# Refining a minibinder against a Nostoc Fic family protein

Target, a Fic family protein from an unclassified Nostoc: MTNTQFTVGEGGRWKSVDNEISETYPDGRKVVRFQPVPAYATPDAMQRLHEQFNRLFESEEIEPLLLIPTYILDFLCIHPFSDGNGRMARLLTLLLLYKADYEVGRFISLERIVERTKEISRRRP

Starting binder, 64 residues: MERITEKEVKEAKEKIEEKMGFTPLNEAFWEKVIELVKKYKNGEISKDELAILVLRLLFEFIDQ

The predicted pose of the binder on its target:
């Protein structure tokens, strides 16, 4: 057993009720974007996700800048918590980048830049 | 591992899809990452800027 393995949600506080991800458009229309993994399948899905991520991450065969985002996207497709999945995904991104020897302080500043860039890109000269 | 290439991205995609499974949005994400890697390879952006833009891309997907 390696102490360097990465996991989330040890202790089993996954969602107990199915959830769904939907989008509300500016005109007020609500559309279901996708159905996450159902609650009954979530523990096995998360275990499998972490086993595969840890294998790939520890092998160092894949650039972390490519691997970490795909883990996060799979995490969000499972949507394992009843609330806070987006906030957790952002936190996990930073933690995994730190674990991969990226300078997390620069990426904290990057998050601020992303928010500012969304506004600036809407006003292209 | 100092320079990420289109070949490295394609190989990573194959390994990840083979091993990790089911991300219905992965193809769109990979297409956009390849575009960013082309800019990096061409010298249009630095490695630091590539990392920033990949994170921006990821956070846009999280917000959807």
């Amino acid at each position: 057993m390696t102490n360097t393995q990465f996991t989330v949600g040890e202790g089993g506080r996954w969602k107990s009720v199915d959830n769904e991800i939907s989008e509300t458009y500016p005109d007020g229309r609500k559309v279901v974007r996708f159905q996450p993994v159902p609650a009954y399948a979530t523990p096995d899905a998360m275990q499998r996700l972490h086993e595969q991520f840890n294998r790939l991450f520890e092998s160092e065969e894949i650039e972390p800048l490519l691997l970490i985002p795909t883990y996060i996207l799979d995490f969000l497709c499972i949507h394992p918590f009843s609330d806070g999945n987006g906030r957790m995904a952002r936190l996990l991104t930073l933690l995994l980048l730190y674990k991969a020897d990226y300078e997390v302080g620069r990426f904290i500043s990057l998050e601020r830049i992303v928010e500012r860039t969304k506004e600036i890109s809407r006003r292209r000269p | 591992m100092e320079r990420i290439t289109e070949k490295e991205v394609k190989e990573a995609k194959e390994k990840i899809e083979e091993k990790m499974g089911f991300t219905p949005l992965n193809e769109a994400f990979w297409e956009k990452v390849i575009e960013l890697v082309k800019k990096y390879k061409n010298g249009e952006i630095s490695k630091d800027e590539l990392a920033i833009l990949v994170l921006r891309l990821l956070f846009e997907f999280i917000d959807q």

The site was largely helical. Target L65, L66, P69, I72, L73, F107 and L110 formed a nonpolar surface, with charged residues such as E63, D74, R90 and R106 around it. The three-helix binder laid its third helix along this surface.

All structures and outcomes here were computed, and no statement about binding has experimental support. Each variant was made from the current lead, the best design up to that point, and compared with it.

## The third helix and its neighbours

The first variant combined A51E and I52F in the binder's third helix. A51 had touched target L65 and F107, and I52 had rested on target L110. The pair came out far ahead in the prediction and became the current lead.

E51 stayed against target L65 and formed a salt bridge with target R106, while F52 covered target L110. Elsewhere, binder N26 and W30 gained hydrogen bonds to target D74 and T70, respectively. Charge pairing and a broader nonpolar side chain may both have helped, but neither mutation was tested alone.

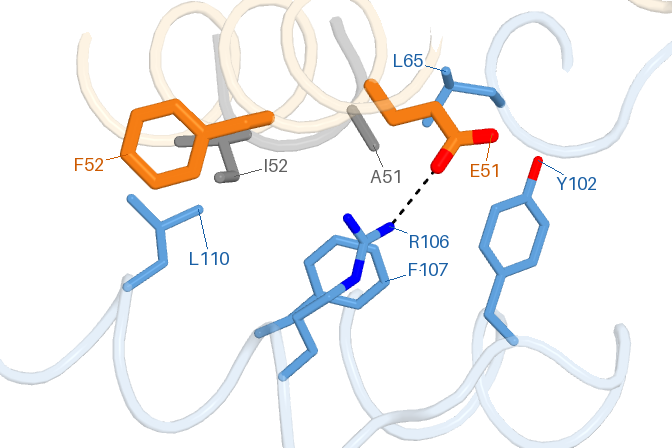
A51E and I52F near target L65, R106, F107 and L110, with old side chains gray, new ones orange and target residues blue. Here and below, any dashes link polar atoms that lie close in one sampled model; the discussion ignores those that don't recur across predictions.

L55Y and L58K replaced two leucines together. L55 had contacted target L65, L97 and F107, while L58 sat among target P69, I72, L73 and T93. The prediction put this variant far behind. Y55 reached target T93, L94 and E111 but left L65, and K58 lost target I72 and L73. The new hydrogen bonds from binder N26 and W30 also vanished. Burying a charge probably carried a cost, though the bulkier tyrosine could have contributed.

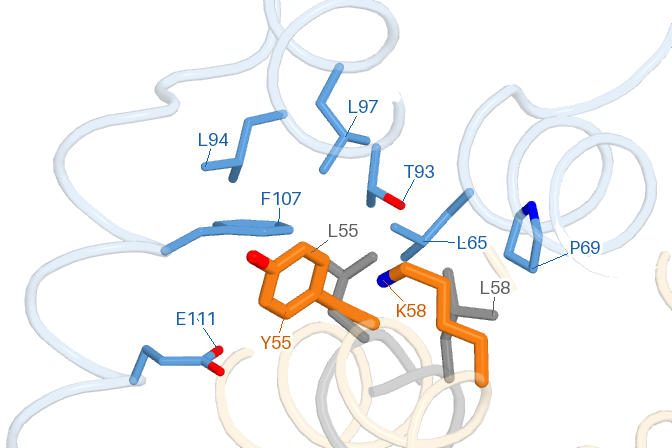
L55Y and L58K with target L65, P69, T93, L97 and F107.

F61M changed a ring that leaned on target L73. It was predicted to be tolerated, with no gain, so the lead stayed. Methionine kept that contact, suggesting that a flexible nonpolar chain could stand in for the ring.

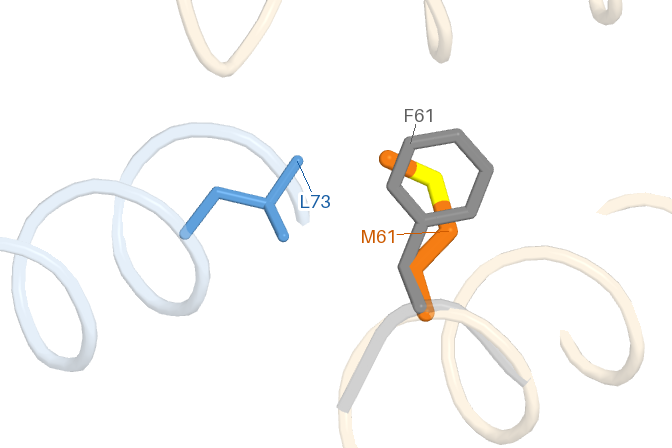
F61M beside target L73.

L58I returned, on its own, to the leucine among target P69, I72, L73 and T93. This mutation was predicted to be severely damaging. Like lysine, isoleucine held only target P69 and T93, and the same binder N26 and W30 hydrogen bonds disappeared. Isoleucine branches closer to the backbone than leucine does, so the position seemed to depend on shape as well as hydrophobicity.

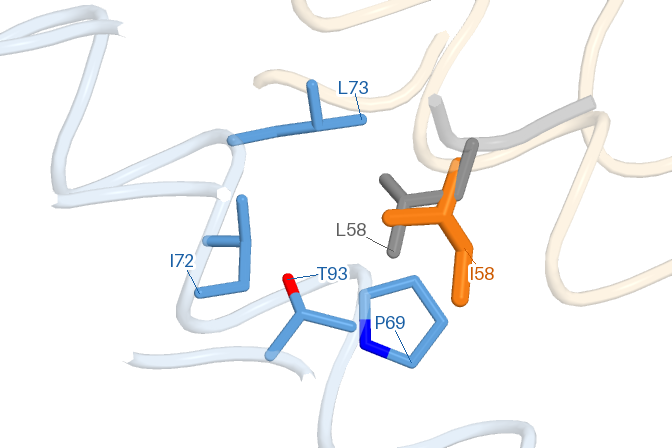
L58I among target P69, I72, L73 and T93.

In the binder's second helix, F29Y added a hydroxyl to a ring lying against target P69 and L73. The variant came out level and was not kept. Tyrosine met the same partners, and its hydroxyl apparently added little.

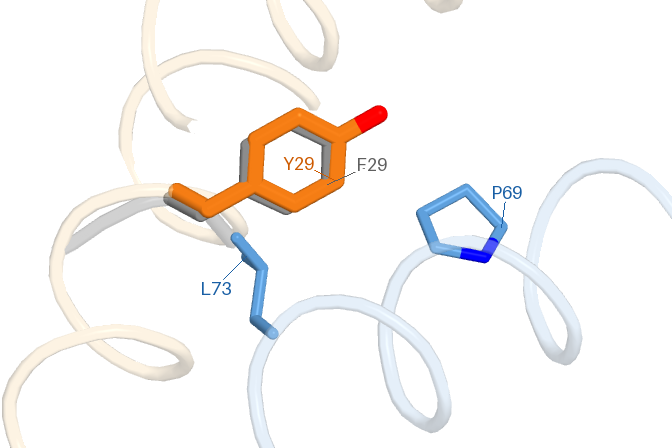
F29Y against target P69 and L73.

E51L and F52V were then tried together. E51 had touched target L65 and paired with R106, and F52 had covered target L110. The variant fell behind in the prediction. L51 contacted target L65, Y102 and F107 but could not form the salt bridge, while V52 left target L110 and only grazed F107 and I113. Extra nonpolar contact at position 51 apparently did not make up for the combined losses.

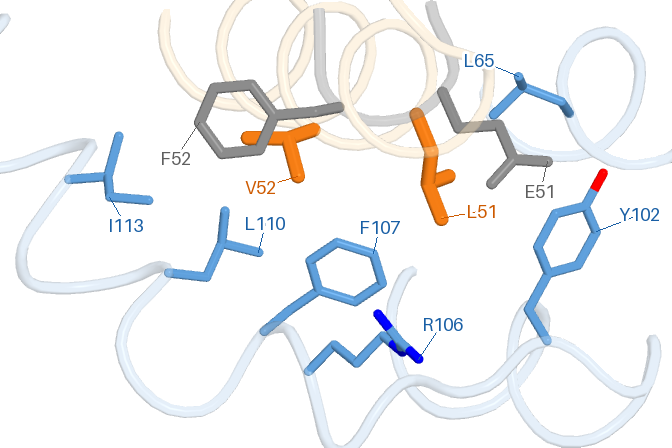
E51L and F52V near target L65, Y102, R106, F107 and L110.

## The N-terminal loop and the rim

I4F enlarged a residue in the binder's opening loop that touched target E63 and L65. It was predicted to be advantageous and joined A51E and I52F in the current lead. Phenylalanine kept both partners and also reached target L66, so the gain plausibly came from covering more nonpolar surface.

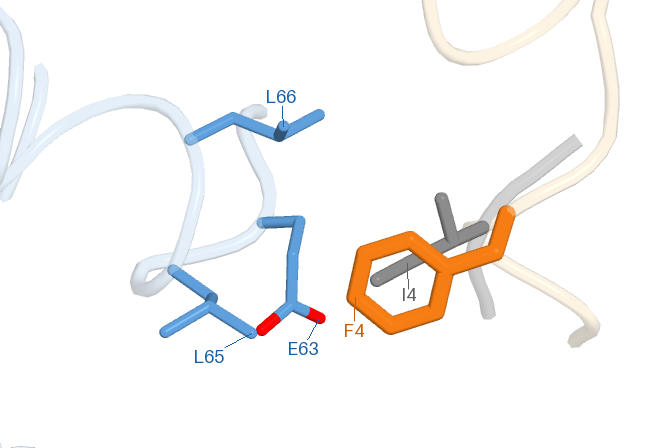
I4F with target E63, L65 and L66.

A28I was paired with D63N. Binder A28 had no consistent target contact, whereas D63 formed a salt bridge with target R90. The prediction hardly moved, and neither mutation was retained. I28 likewise found no steady partner, and N63 hydrogen-bonded to target R90, suggesting that a neutral polar group could serve there.

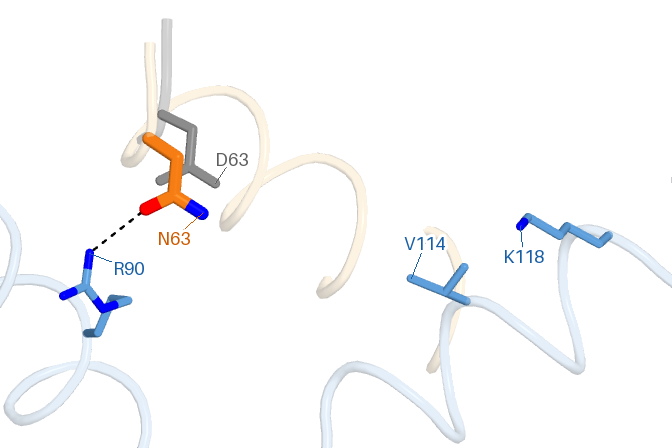
D63N near target R90, V114 and K118.

F29Y was tried again, now alongside F4, with the original ring still against target P69 and L73. Once more the variant drew level and was set aside. Its contacts were unchanged, consistent with the ring mattering more than the hydroxyl.

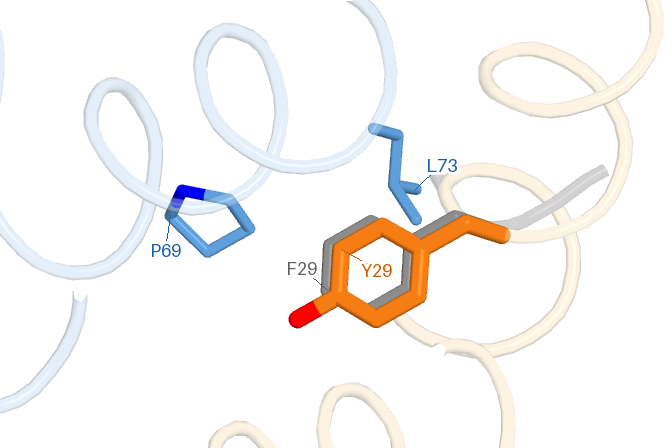
F29Y beside target P69 and L73.

## The pocket near target A89 and the flanking contacts

I62Y altered a binder side chain nestled among target I72, L76, G86, A89 and R90. The variant came out far behind, and no reliable bound arrangement was predicted. There were thus no new contacts to interpret, although tyrosine may simply have been too large for the pocket.

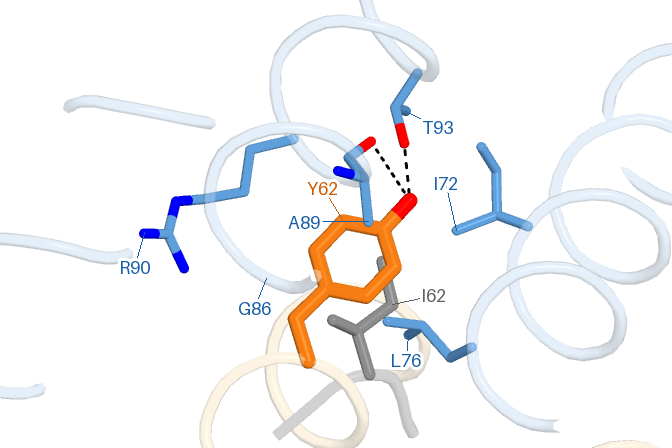
I62Y among target I72, L76, G86, A89 and R90.

K19T shortened a first-helix residue that lay against target L56. It was predicted to be tolerated without improving on the lead. T19 touched target Q52, R55 and L56, and a backbone hydrogen bond linked it to Q52. Binder N26 meanwhile lost its hydrogen bond to the target T70 backbone, so gains and losses may have cancelled.

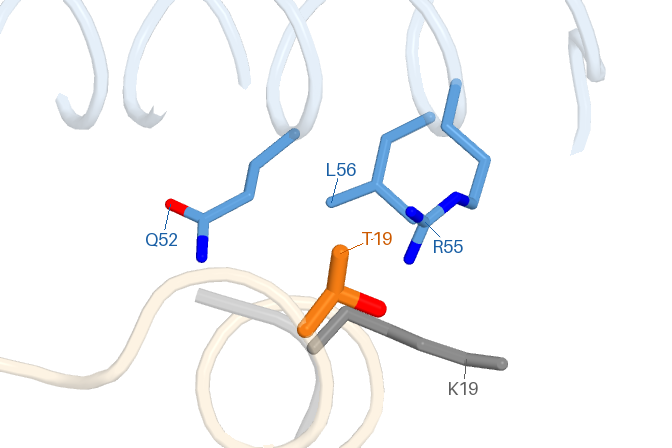
K19T with target Q52, R55 and L56.

M20H and F29R came as a pair. M20 had contacted target Q52 and L56, and F29 had covered target P69 and L73. Together they were predicted to be highly damaging, and the binder could not be placed with confidence. Putting polar groups against nonpolar surface was a plausible cause, but the two effects could not be separated.

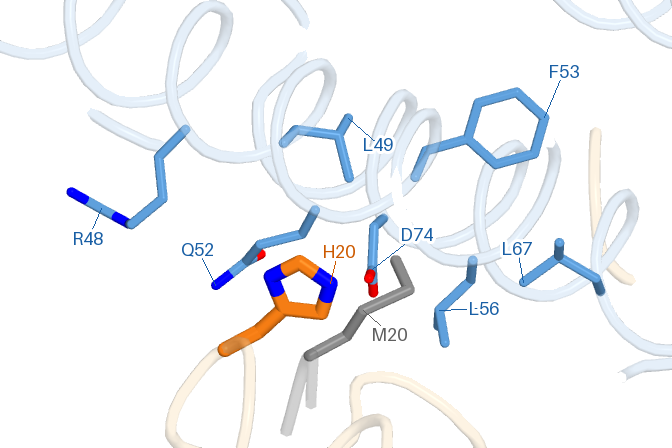
M20H near target Q52, F53, L56 and L67, with the variant laid onto the earlier design's pose.

F59L and I62T made two third-helix residues smaller. F59 had spanned target R90, T93, E111 and V114, next to I62 in its pocket. This variant trailed the lead by a wide margin in the prediction. L59 retained only target R90 and V114, T62 retained only target L76 and A89, and binder D63 lost its salt bridge. The smaller side chains probably left the surface underfilled, though either could have been the main cause.

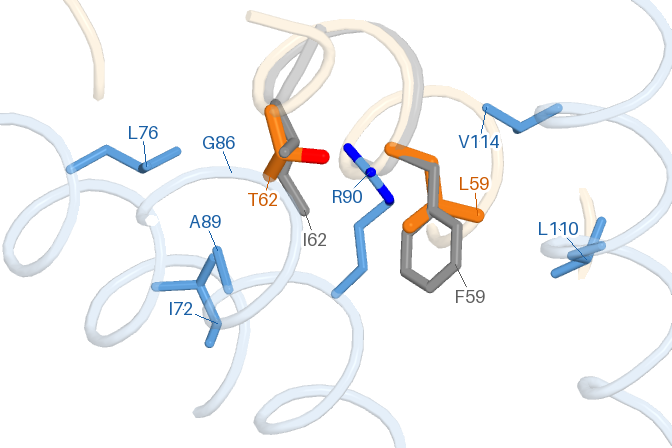
F59L and I62T near target I72, L76, A89, R90 and V114.

F4H was combined with R56F. F4 had covered target E63, L65 and L66, and binder R56 had touched target L110. The pair came out behind. H4 made no lasting target contact, while F56 kept target L110 and added V114. Losing the loop's contacts seemed the likelier explanation, in keeping with I4F, but R56F was never tested alone.

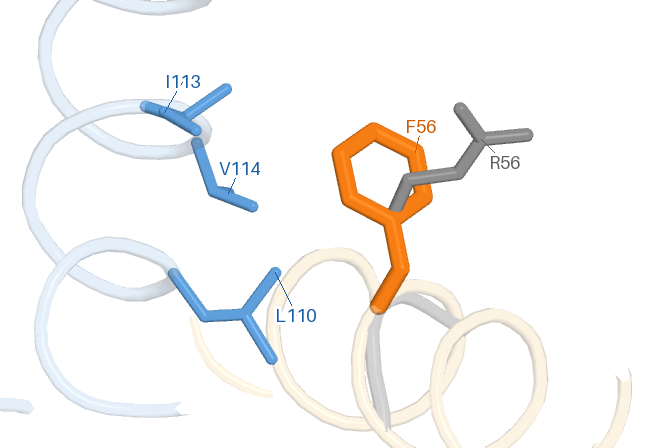
R56F beside target L110, I113 and V114.

W30F and I62L were both conservative mutations. W30 had touched target L66 and hydrogen-bonded to T70, while I62 filled the pocket by target A89. The prediction showed no real difference, and the lead stood. F30 kept target L66 without the hydrogen bond, and L62 held target I72, A89 and R90 but lost L76 and G86. Considered with the tyrosine and threonine variants, this suggested that the pocket suited a medium-sized aliphatic side chain.

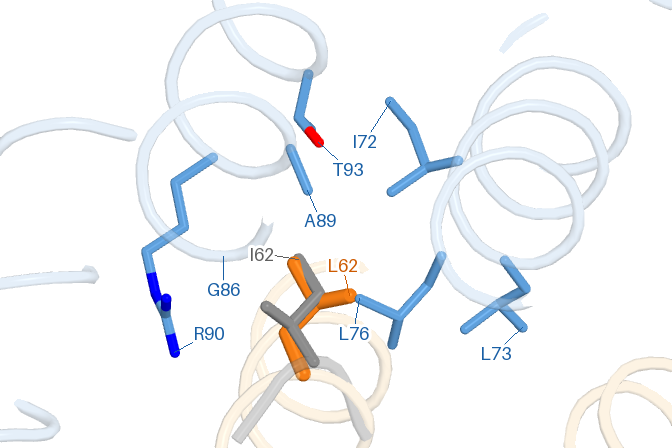
I62L among target I72, L76, G86, A89 and R90.

D48P changed a third-helix residue that only brushed target R106. The mutation was predicted to be neutral and was not adopted. P48 remained just as peripheral. Proline often disrupts helices, but it may have been accommodated here because the position lay near the start of one.

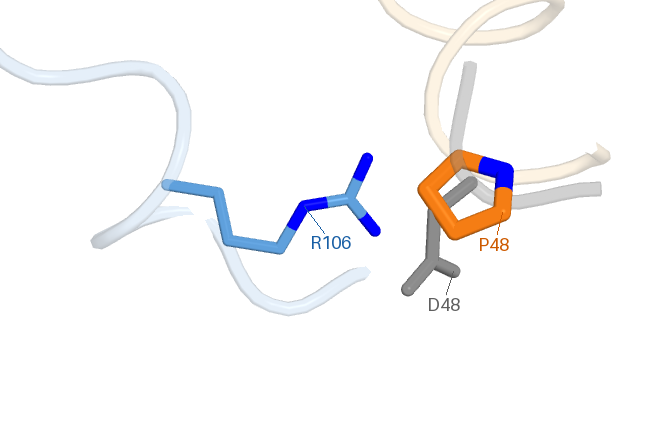
D48P near target R106.

## What this target wants from a binder

The best design overall carried I4F, A51E and I52F. It came out far ahead of the start in the prediction, with a confidently modelled interface.

Final binder: MERFTEKEVKEAKEKIEEKMGFTPLNEAFWEKVIELVKKYKNGEISKDELEFLVLRLLFEFIDQ

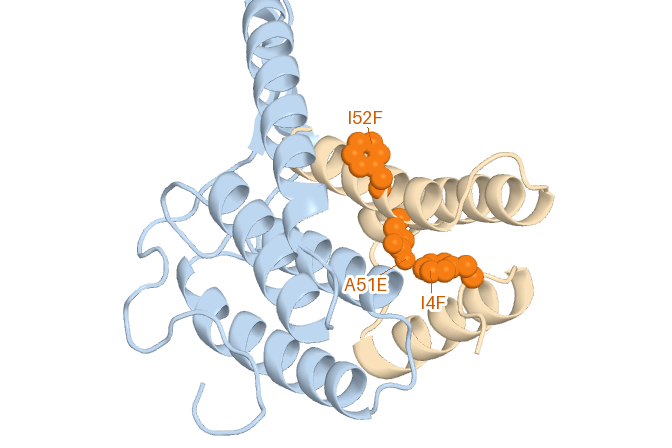
The whole final complex, with the target pale blue, the binder pale orange and the side chains that differ from the start as orange spheres.

The predictions favored a closely fitted nonpolar core along the binder's third helix. That meant leucine at position 58, against target P69, I72, L73 and T93, and isoleucine or leucine at position 62, by target A89. L55 and F59 completed this core, although they were only changed in pairs.

Around it, the predictions favored phenylalanine at binder position 4, over target L65 and L66. They also favored glutamate at 51, facing target R106, together with phenylalanine at 52, on target L110. There was more freedom at binder positions 19, 28, 30, 48, 61 and 63, and position 29 accepted either phenylalanine or tyrosine.

The clearest mutations to avoid, according to the predictions, were isoleucine at 58 and tyrosine at 62. The paired mutations also argued against placing charged or polar groups on the target's nonpolar surface, and against shrinking the side chains that covered it.